# Side-chain swaps in a minibinder against a UPF0301 protein

The target is a UPF0301 protein from Verrucomicrobiota, or possibly one domain of it. Its binding site combines a helical stretch near the C-terminus with neighbouring loops.

Target sequence: MREPDSTTAPLAGSFLISHPGLLDPNFRRTVIILPDHSAKDGSFGFILNRPTGRVVGDLLGNKPLGQLSRVPVLSGGPVGADQLILAAFRWHPQTKKLECRHHIALEEAESLAAKQHHTVRAFAGYAGWSAGQLDAELAQRSWLVRQADDQEVLELSRAPQMWRDLTSGFGPWFRMVAEAPDDPSLN

Starting 66-residue minibinder: RPMTIYERARREASPATRRKFYRLMIEALFEDSDRDEEASGDDSPEDYARLERILSDLLARLLAQE

A model of the two together, with the target as the first chain:
């Protein structure tokens, strides 16, 4: 295992793609946006490819939500799964970065949901790593890492294929394994 | 189009044989990832076809053991 070169670049805005051998049901076949990373303080991220099929209005229907009521809810990870976290994403084509503002207030999320250049999502829970934990998992090759190429990862219609599509880009073995059925024990 | 290795495994192998096949395939990927070498690096169709032939031979051996 070679030393990862991740310490020279911030992982903020990167995608973590679960390695095909990562079988933990919390993270198997997930794509995680990592808005923050700190070796000292730990990190957290949101699973992008596990939509719940619900919108915010289904959960907070007694409140005047405006366009926020139609914002999709995703299962963002196992930590705090009973909490709803609002986040807004903005794609910056000049720098090729996907900006994420997370834990935003309800009023801010409602305002941003009305804007064309923002994509608002709600996450039930998140993925968390204590100090050093993500670096150790990267050294064990539990995650593949890549930068966003565009904002299409936010399209929920892509969720069923997102992990396979991103994993396939890492080489012939990854492409071969990514094409395997999602639950091979049941085929 | 030709039948994929996964379609063949689903059609021809028992569930236990399919699970073993997929586990061995994943283990081979981990073994390749553990070697401190540059990735094969070449995502050519020839490399993919060679890997598919290797896995087809593996599946055939596992089927012979049923």
């Amino acid at each position: 295992m070679r030393e990862p070169d991740s310490t020279t670049a911030p992982l903020a805005g990167s995608f973590l793609i679960s390695h095909p051998g990562l079988l933990d049901p919390n993270f198997r076949r997930t794509v995680i946006i990592l808005p923050d990373h700190s070796a000292k303080d730990g990190s957290f991220g949101f699973i992008l490819n596990r939509p719940t099929g619900r919108v915010v209005g289904d959960l907070l229907g007694n409140k005047p939500l405006g366009q926020l009521s139609r914002v999709p809810v995703l299962s963002g990870g196992p930590v705090g799964a009973d909490q709803l976290i609002l986040a807004a994403f903005r794609w910056h084509p000049q720098t090729k970065k996907l900006e994420c503002r997370h834990h935003i207030a309800l009023e801010e999320a409602e305002s941003l949901a009305a804007k064309q250049h923002h994509t608002v999502r709600a996450f039930a829970g998140y993925a968390g790593w204590s100090a050093g934990q993500l670096d150790a998992e990267l050294a064990q090759r539990s995650w593949l890492v890549r930068q966003a190429d565009d904002q299409e990862v936010l399209e929920l219609s892509r969720a069923p294929q997102m992990w396979r599509d991103l994993t396939s880009g890492f080489g012939p073995w990854f492409r071969m394994v990514a094409e395997a059925p999602d639950d091979p024990s049941l085929n | 189009r030709p039948m994929t290795i996964y379609e063949r495994a689903r059609r021809e192998a028992s569930p236990a044989t399919r699970r073993k096949f997929y586990r061995l395939m994943i283990e081979a990927l981990f073994e390749d990832s553990d070697r401190d070498e540059e990735a094969s690096g070449d995502d050519s169709p020839e490399d993919y076809a060679r890997l598919e032939r290797i896995l087809s031979d593996l599946l055939a051996r596992l089927l012979a053991q049923e």

The binder's three helices meet target residues P172 through P181, along with H19, P20, G21 and R141. All structures and outcomes here come from computation rather than measurement. Each step makes one or more swaps in the binder and is compared with the running best, which changes only when a variant scores above it.

1. What does Y6E do in helix 1? It scores below the starting design. Binder Y6 lies against target M176, E179, A180 and P181 and hydrogen-bonds to the M176 backbone, whereas the glutamate variant cannot be placed reliably. Losing the ring and bringing a negative charge near E179 may both contribute.

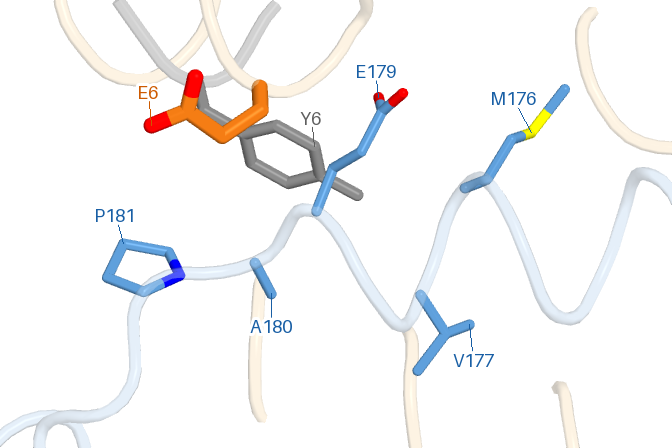
Y6E beside target M176, V177 and E179 to P181, with the old side chain gray, the new one orange and target residues blue. Here and below, any dashes link polar atoms that lie close in one sampled model; only those that persist from model to model count as bonds in the text.

2. How does R18F+I26L+L29N fare in helix 2? It scores about level with the running best and is not kept. Binder L29 nestles among target H19, P20, W173, F174 and V177, while polar N29 makes no lasting contact. New contacts, including binder F18 with target L186 and binder L26 more firmly with P20, may offset that loss.

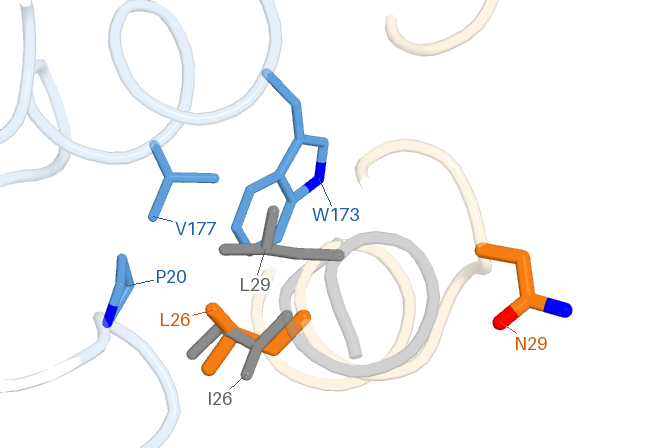
L29N and I26L near target P20, W173 and V177, with the old binder laid onto the new pose.

3. What follows from L51V in helix 3? The variant scores above the start and becomes the running best. Valine keeps leucine's contacts with target P172 and W173 and adds M176. Binder I5, I26 and F30 also gain contacts, so the shorter side chain may let the helices settle closer.

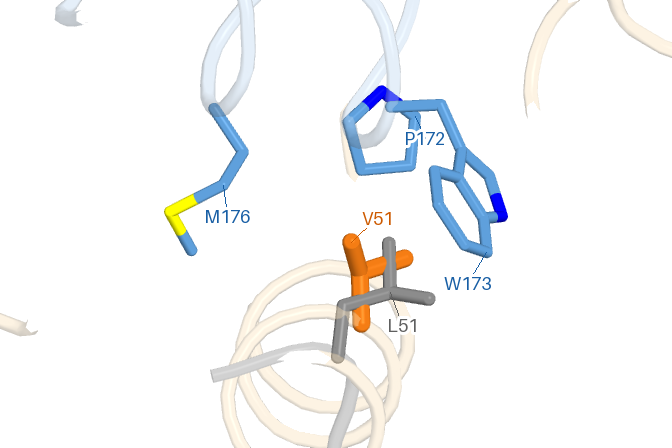
L51V beside target P172, W173 and M176.

4. Where does Y6V rank? It scores below the running best. Valine still touches target E179 and A180 but gives up P181 and M176, including the backbone hydrogen bond. Binder Y48 also loses its hydrogen bond to E179. A small nonpolar group apparently cannot match tyrosine's reach.

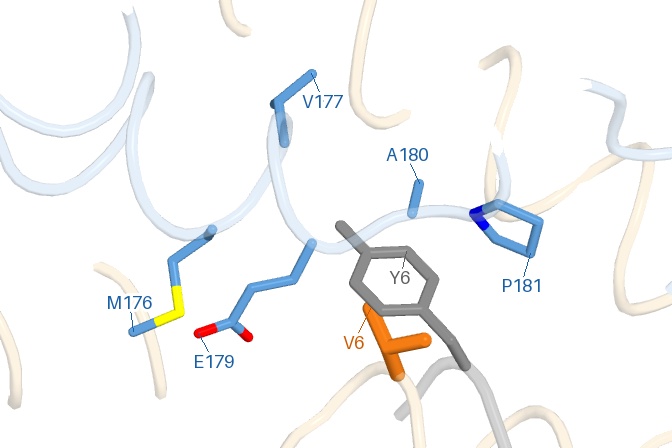
Y6V beside target M176, V177, E179, A180 and P181.

5. What happens with D32E+D36E in helix 2? The pair scores far above the running best and is carried forward. Binder D32 has no stable contact, but E32 rests against target W173, while position 36 only grazes the target before and after. Binder D34 gains a salt bridge to target R141. The longer side chains may help reach the tryptophan, though neither swap is tested alone.

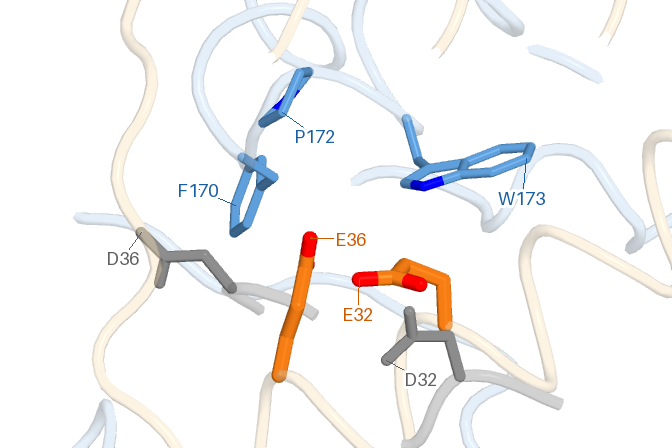
D32E and D36E near target F170, P172 and W173, with the old binder laid onto the new pose.

6. How does L29M+Y48E+E52V, spanning helices 2 and 3, compare? It scores far below the running best. Binder M29 lacks leucine's contact with target P20. Position 48 trades packing against R175 and M176, plus a hydrogen bond to E179, for a salt bridge to R175. Position 52 still meets M176. Lost packing is a plausible cause, but no single swap can be blamed.

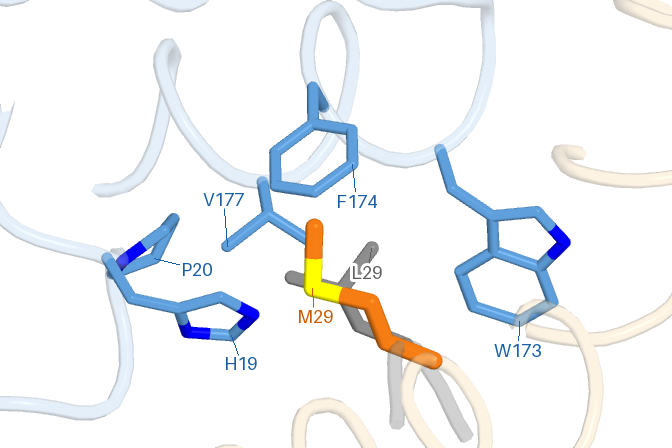
L29M among target H19, P20, W173, F174 and V177.

7. What comes of M25S+A28E+D34N in helix 2? This set scores far below the running best. Serine barely reaches target V177, which methionine covers, and glutamate puts a charge where alanine meets W173. The salt bridge from binder position 34 to R141 becomes a hydrogen bond. Any of these could weaken predicted binding.

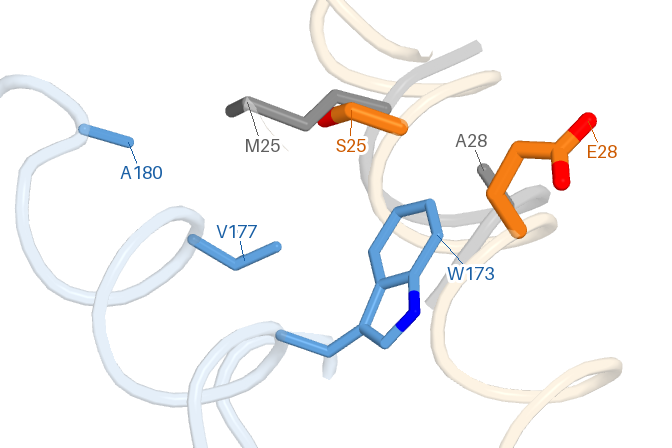
M25S and A28E near target W173, V177 and A180.

8. What is the effect of A28L+D47A+E52D across helices 2 and 3? It scores above the running best, and all three swaps stay. The target partners are unchanged: W173 for position 28, P172 for 47 and M176 for 52. Leucine and alanine may suit their nonpolar neighbours better, but the contacts alone do not explain the gain.

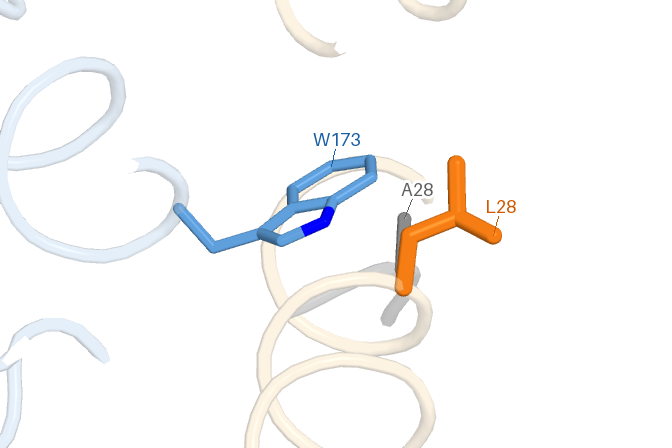
A28L beside target W173.

9. How does the design respond to Y6M+Y22K+E32V in helices 1 and 2? It scores far below the running best. Of tyrosine's partners, binder M6 retains only target A180. Position 22 gives up A180, P181 and L186 for a hydrogen bond to N187, while position 32 still meets W173. Removing both aromatic rings probably leaves this end of the site poorly covered.

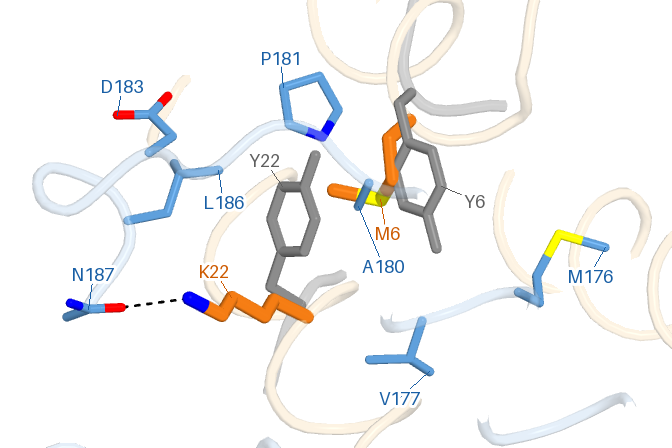
Y6M and Y22K near target M176, A180, P181, L186 and N187.

10. What about Y22W in helix 2? The score is essentially unchanged, so tyrosine stays. Tryptophan keeps target L186 and exchanges A180 and P181 for V177, while binder Y6 loses its packing against M176. The position seems to accept either aromatic ring.

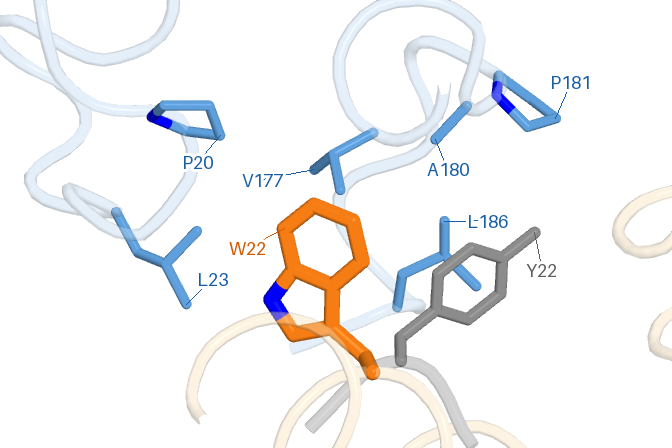
Y22W near target P20, V177, A180, P181 and L186.

11. Where does F30L, in helix 2, place? It scores below the running best. Binder F30 touches target H19 and R141 and makes a backbone hydrogen bond to R141, whereas leucine keeps only H19. Binder S33 also loses F174. The flat ring may help seat this part of the helix against the arginine.

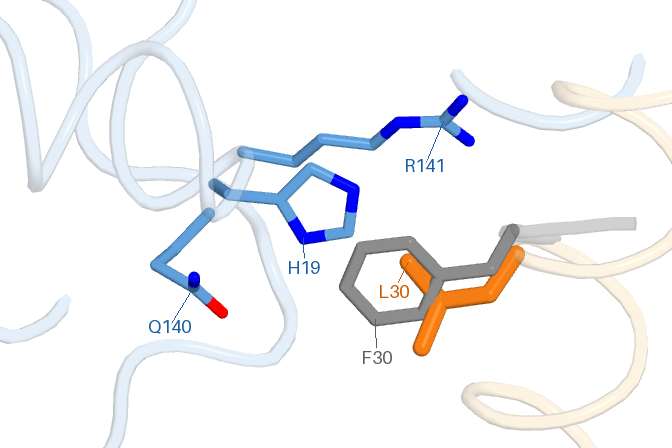
F30L beside target H19, Q140 and R141.

12. And what of F30L+S33V? Together they score far below the running best. Leucine again loses target R141, while valine adds W173 to serine's contact with F174, and binder E37 gains a salt bridge to R141. Comparison with step 11 suggests that S33V adds a cost in this background, which the extra contacts do not explain.

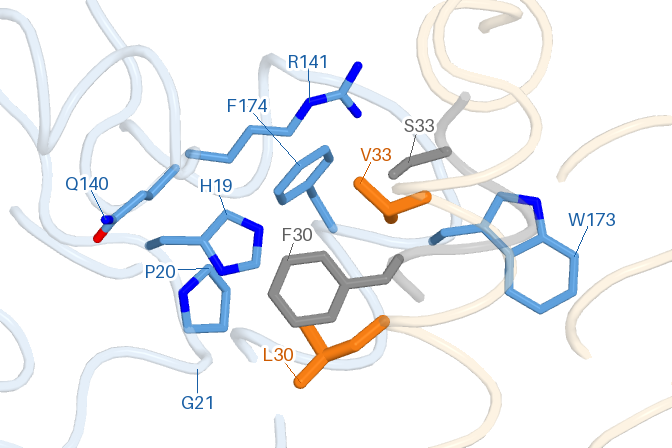
F30L and S33V near target H19, R141, W173 and F174.

13. What does L29Y do in helix 2? It scores far below the running best. Leucine fits among target H19, P20, W173, F174 and V177, but the tyrosine variant has no dependable placement. The ring is probably too bulky for this hollow, which would fit the tolerance of smaller asparagine alongside other swaps in step 2.

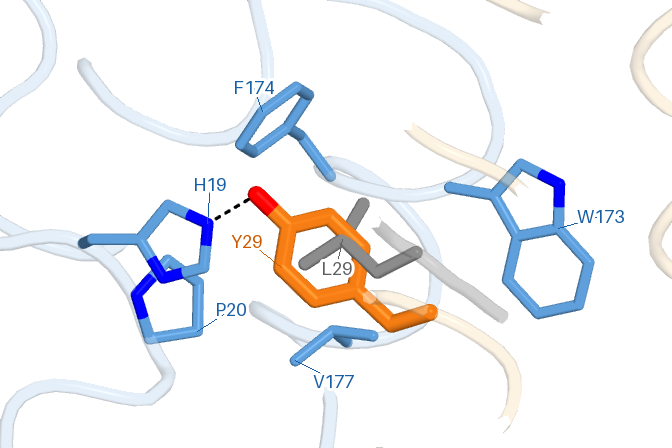
L29Y with target H19, P20, W173, F174 and V177.

14. How does E32M+S33L+Y48D fare across helices 2 and 3? The combination scores below the running best. Binder positions 32 and 33 keep target W173 and F174, respectively. Binder D48 forms a salt bridge to R175 but loses tyrosine's packing and its hydrogen bond to E179. As in step 6, a charge pair may not replace the ring, though both steps include other swaps.

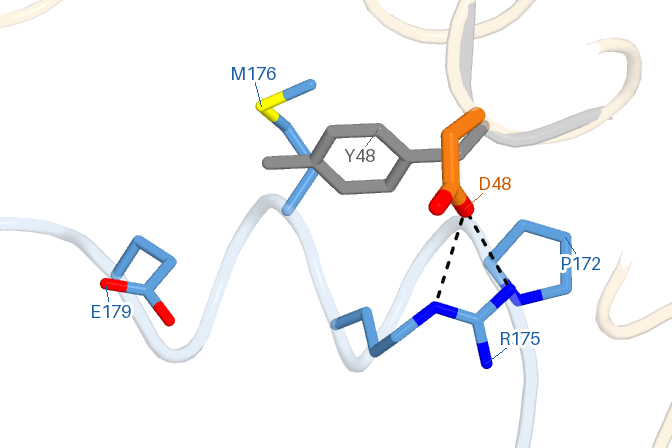
Y48D beside target P172, R175, M176 and E179.

15. What results from Y6T in helix 1? The design scores far below the running best. Threonine keeps target E179, A180 and P181 and hydrogen-bonds to the E179 backbone, but no longer reaches M176. Binder I26, A47 and Y48 also lose interactions, suggesting that tyrosine's hold on M176 helps position the wider interface.

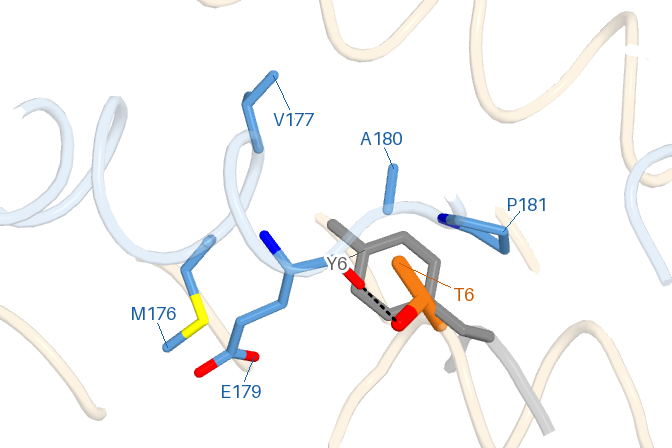
Y6T beside target M176, V177, E179, A180 and P181.

16. Where does Y6K+F30D+L55E, with a swap in each helix, land? It scores below the running best, and the binder shifts on the target. Binder K6 replaces tyrosine's contacts with a salt bridge to target E179, D30 only brushes H19 and R141, and position 55 moves from W173 to M176. Charged groups seem to be poor substitutes for the original packing.

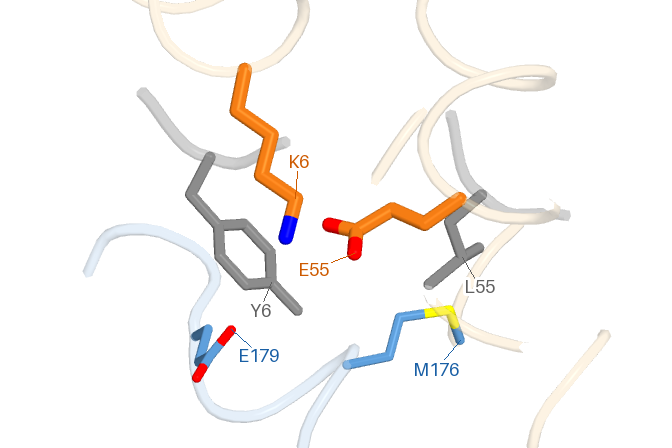
Y6K and L55E near target M176 and E179, with the old binder laid onto the new pose.

17. What happens with I26S in helix 2? This swap scores far below the running best. Isoleucine sits against target P20 and G21, whereas serine just skims G21. Binder Y22 also moves from L186 to P184. This loop appears to need a larger nonpolar partner, consistent with leucine reaching P20 in step 2.

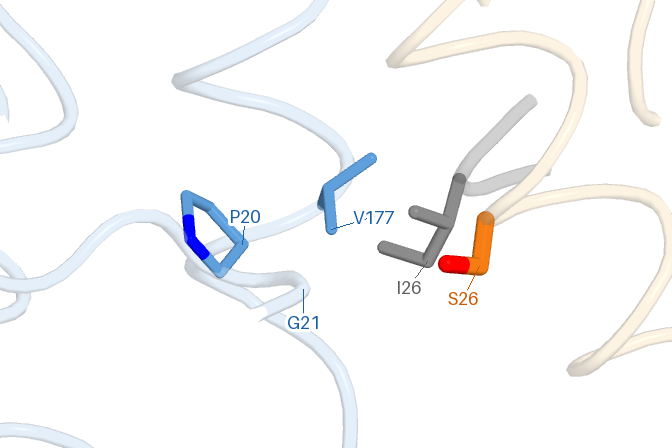
I26S beside target P20, G21 and V177.

18. How does E36V+V51F, in helices 2 and 3, compare? The pair scores below the running best. Binder E36 by now rests against target W173, a contact valine loses. Binder F51 keeps W173 and M176 but trades P172 for V177, while binder I5, Y6 and L28 lose packing. The ring may wedge its neighbours away, in keeping with step 3, although its effect is not isolated.

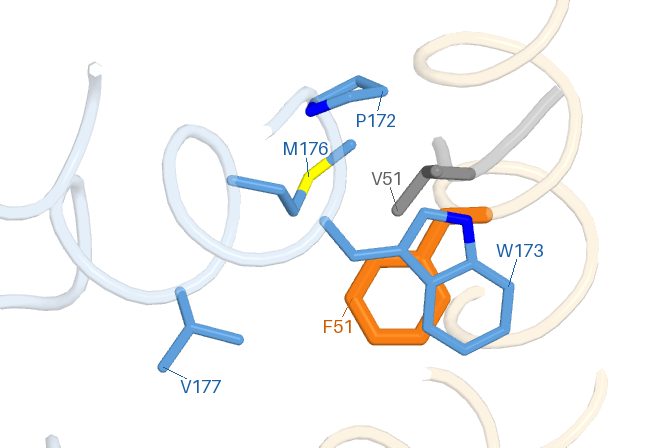
V51F beside target P172, W173, M176 and V177.

The overall best is the design from step 8, carrying A28L+D32E+D36E+D47A+L51V+E52D. It scores far above the start, and its interface is predicted with confidence.

Final sequence: RPMTIYERARREASPATRRKFYRLMIELLFEESDREEEASGDDSPEAYARVDRILSDLLARLLAQE

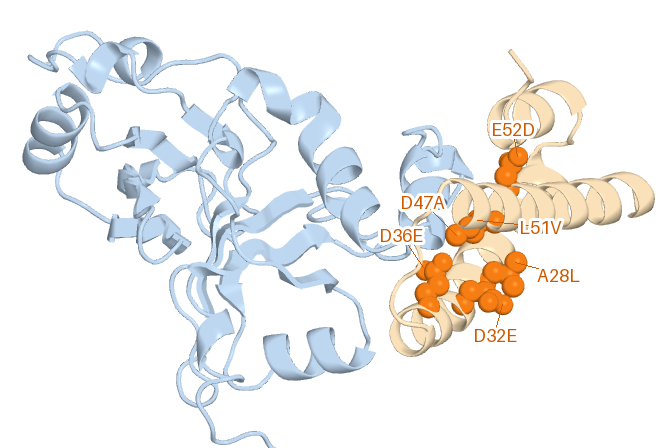
The final complex, with the target pale blue, the binder pale orange and side chains that differ from the start as orange spheres.

The predictions favor a binder that surrounds target W173 and covers the nonpolar surface beside it. Binder L28, L29, V51, I54 and L55 meet that tryptophan, joined by E32 and E36, which as a pair are preferred to aspartates. Compact valine suits position 51, while nonpolar binder M25 and I26 cover target V177 and the P20 loop.

Aromatic binder residues carry much of the remaining modelled interface: Y6 at target M176, Y48 beside R175 and E179, tyrosine or tryptophan at position 22, and F30 against H19 and R141, where binder D34 adds a salt bridge. The predictions argue against replacing Y6, shrinking I26 to serine or F30 to leucine, and placing a bulky ring at position 29. Less certainly, since the evidence comes from combined swaps, they disfavor phenylalanine at 51, valine at 33 and trading an aromatic contact for a salt bridge.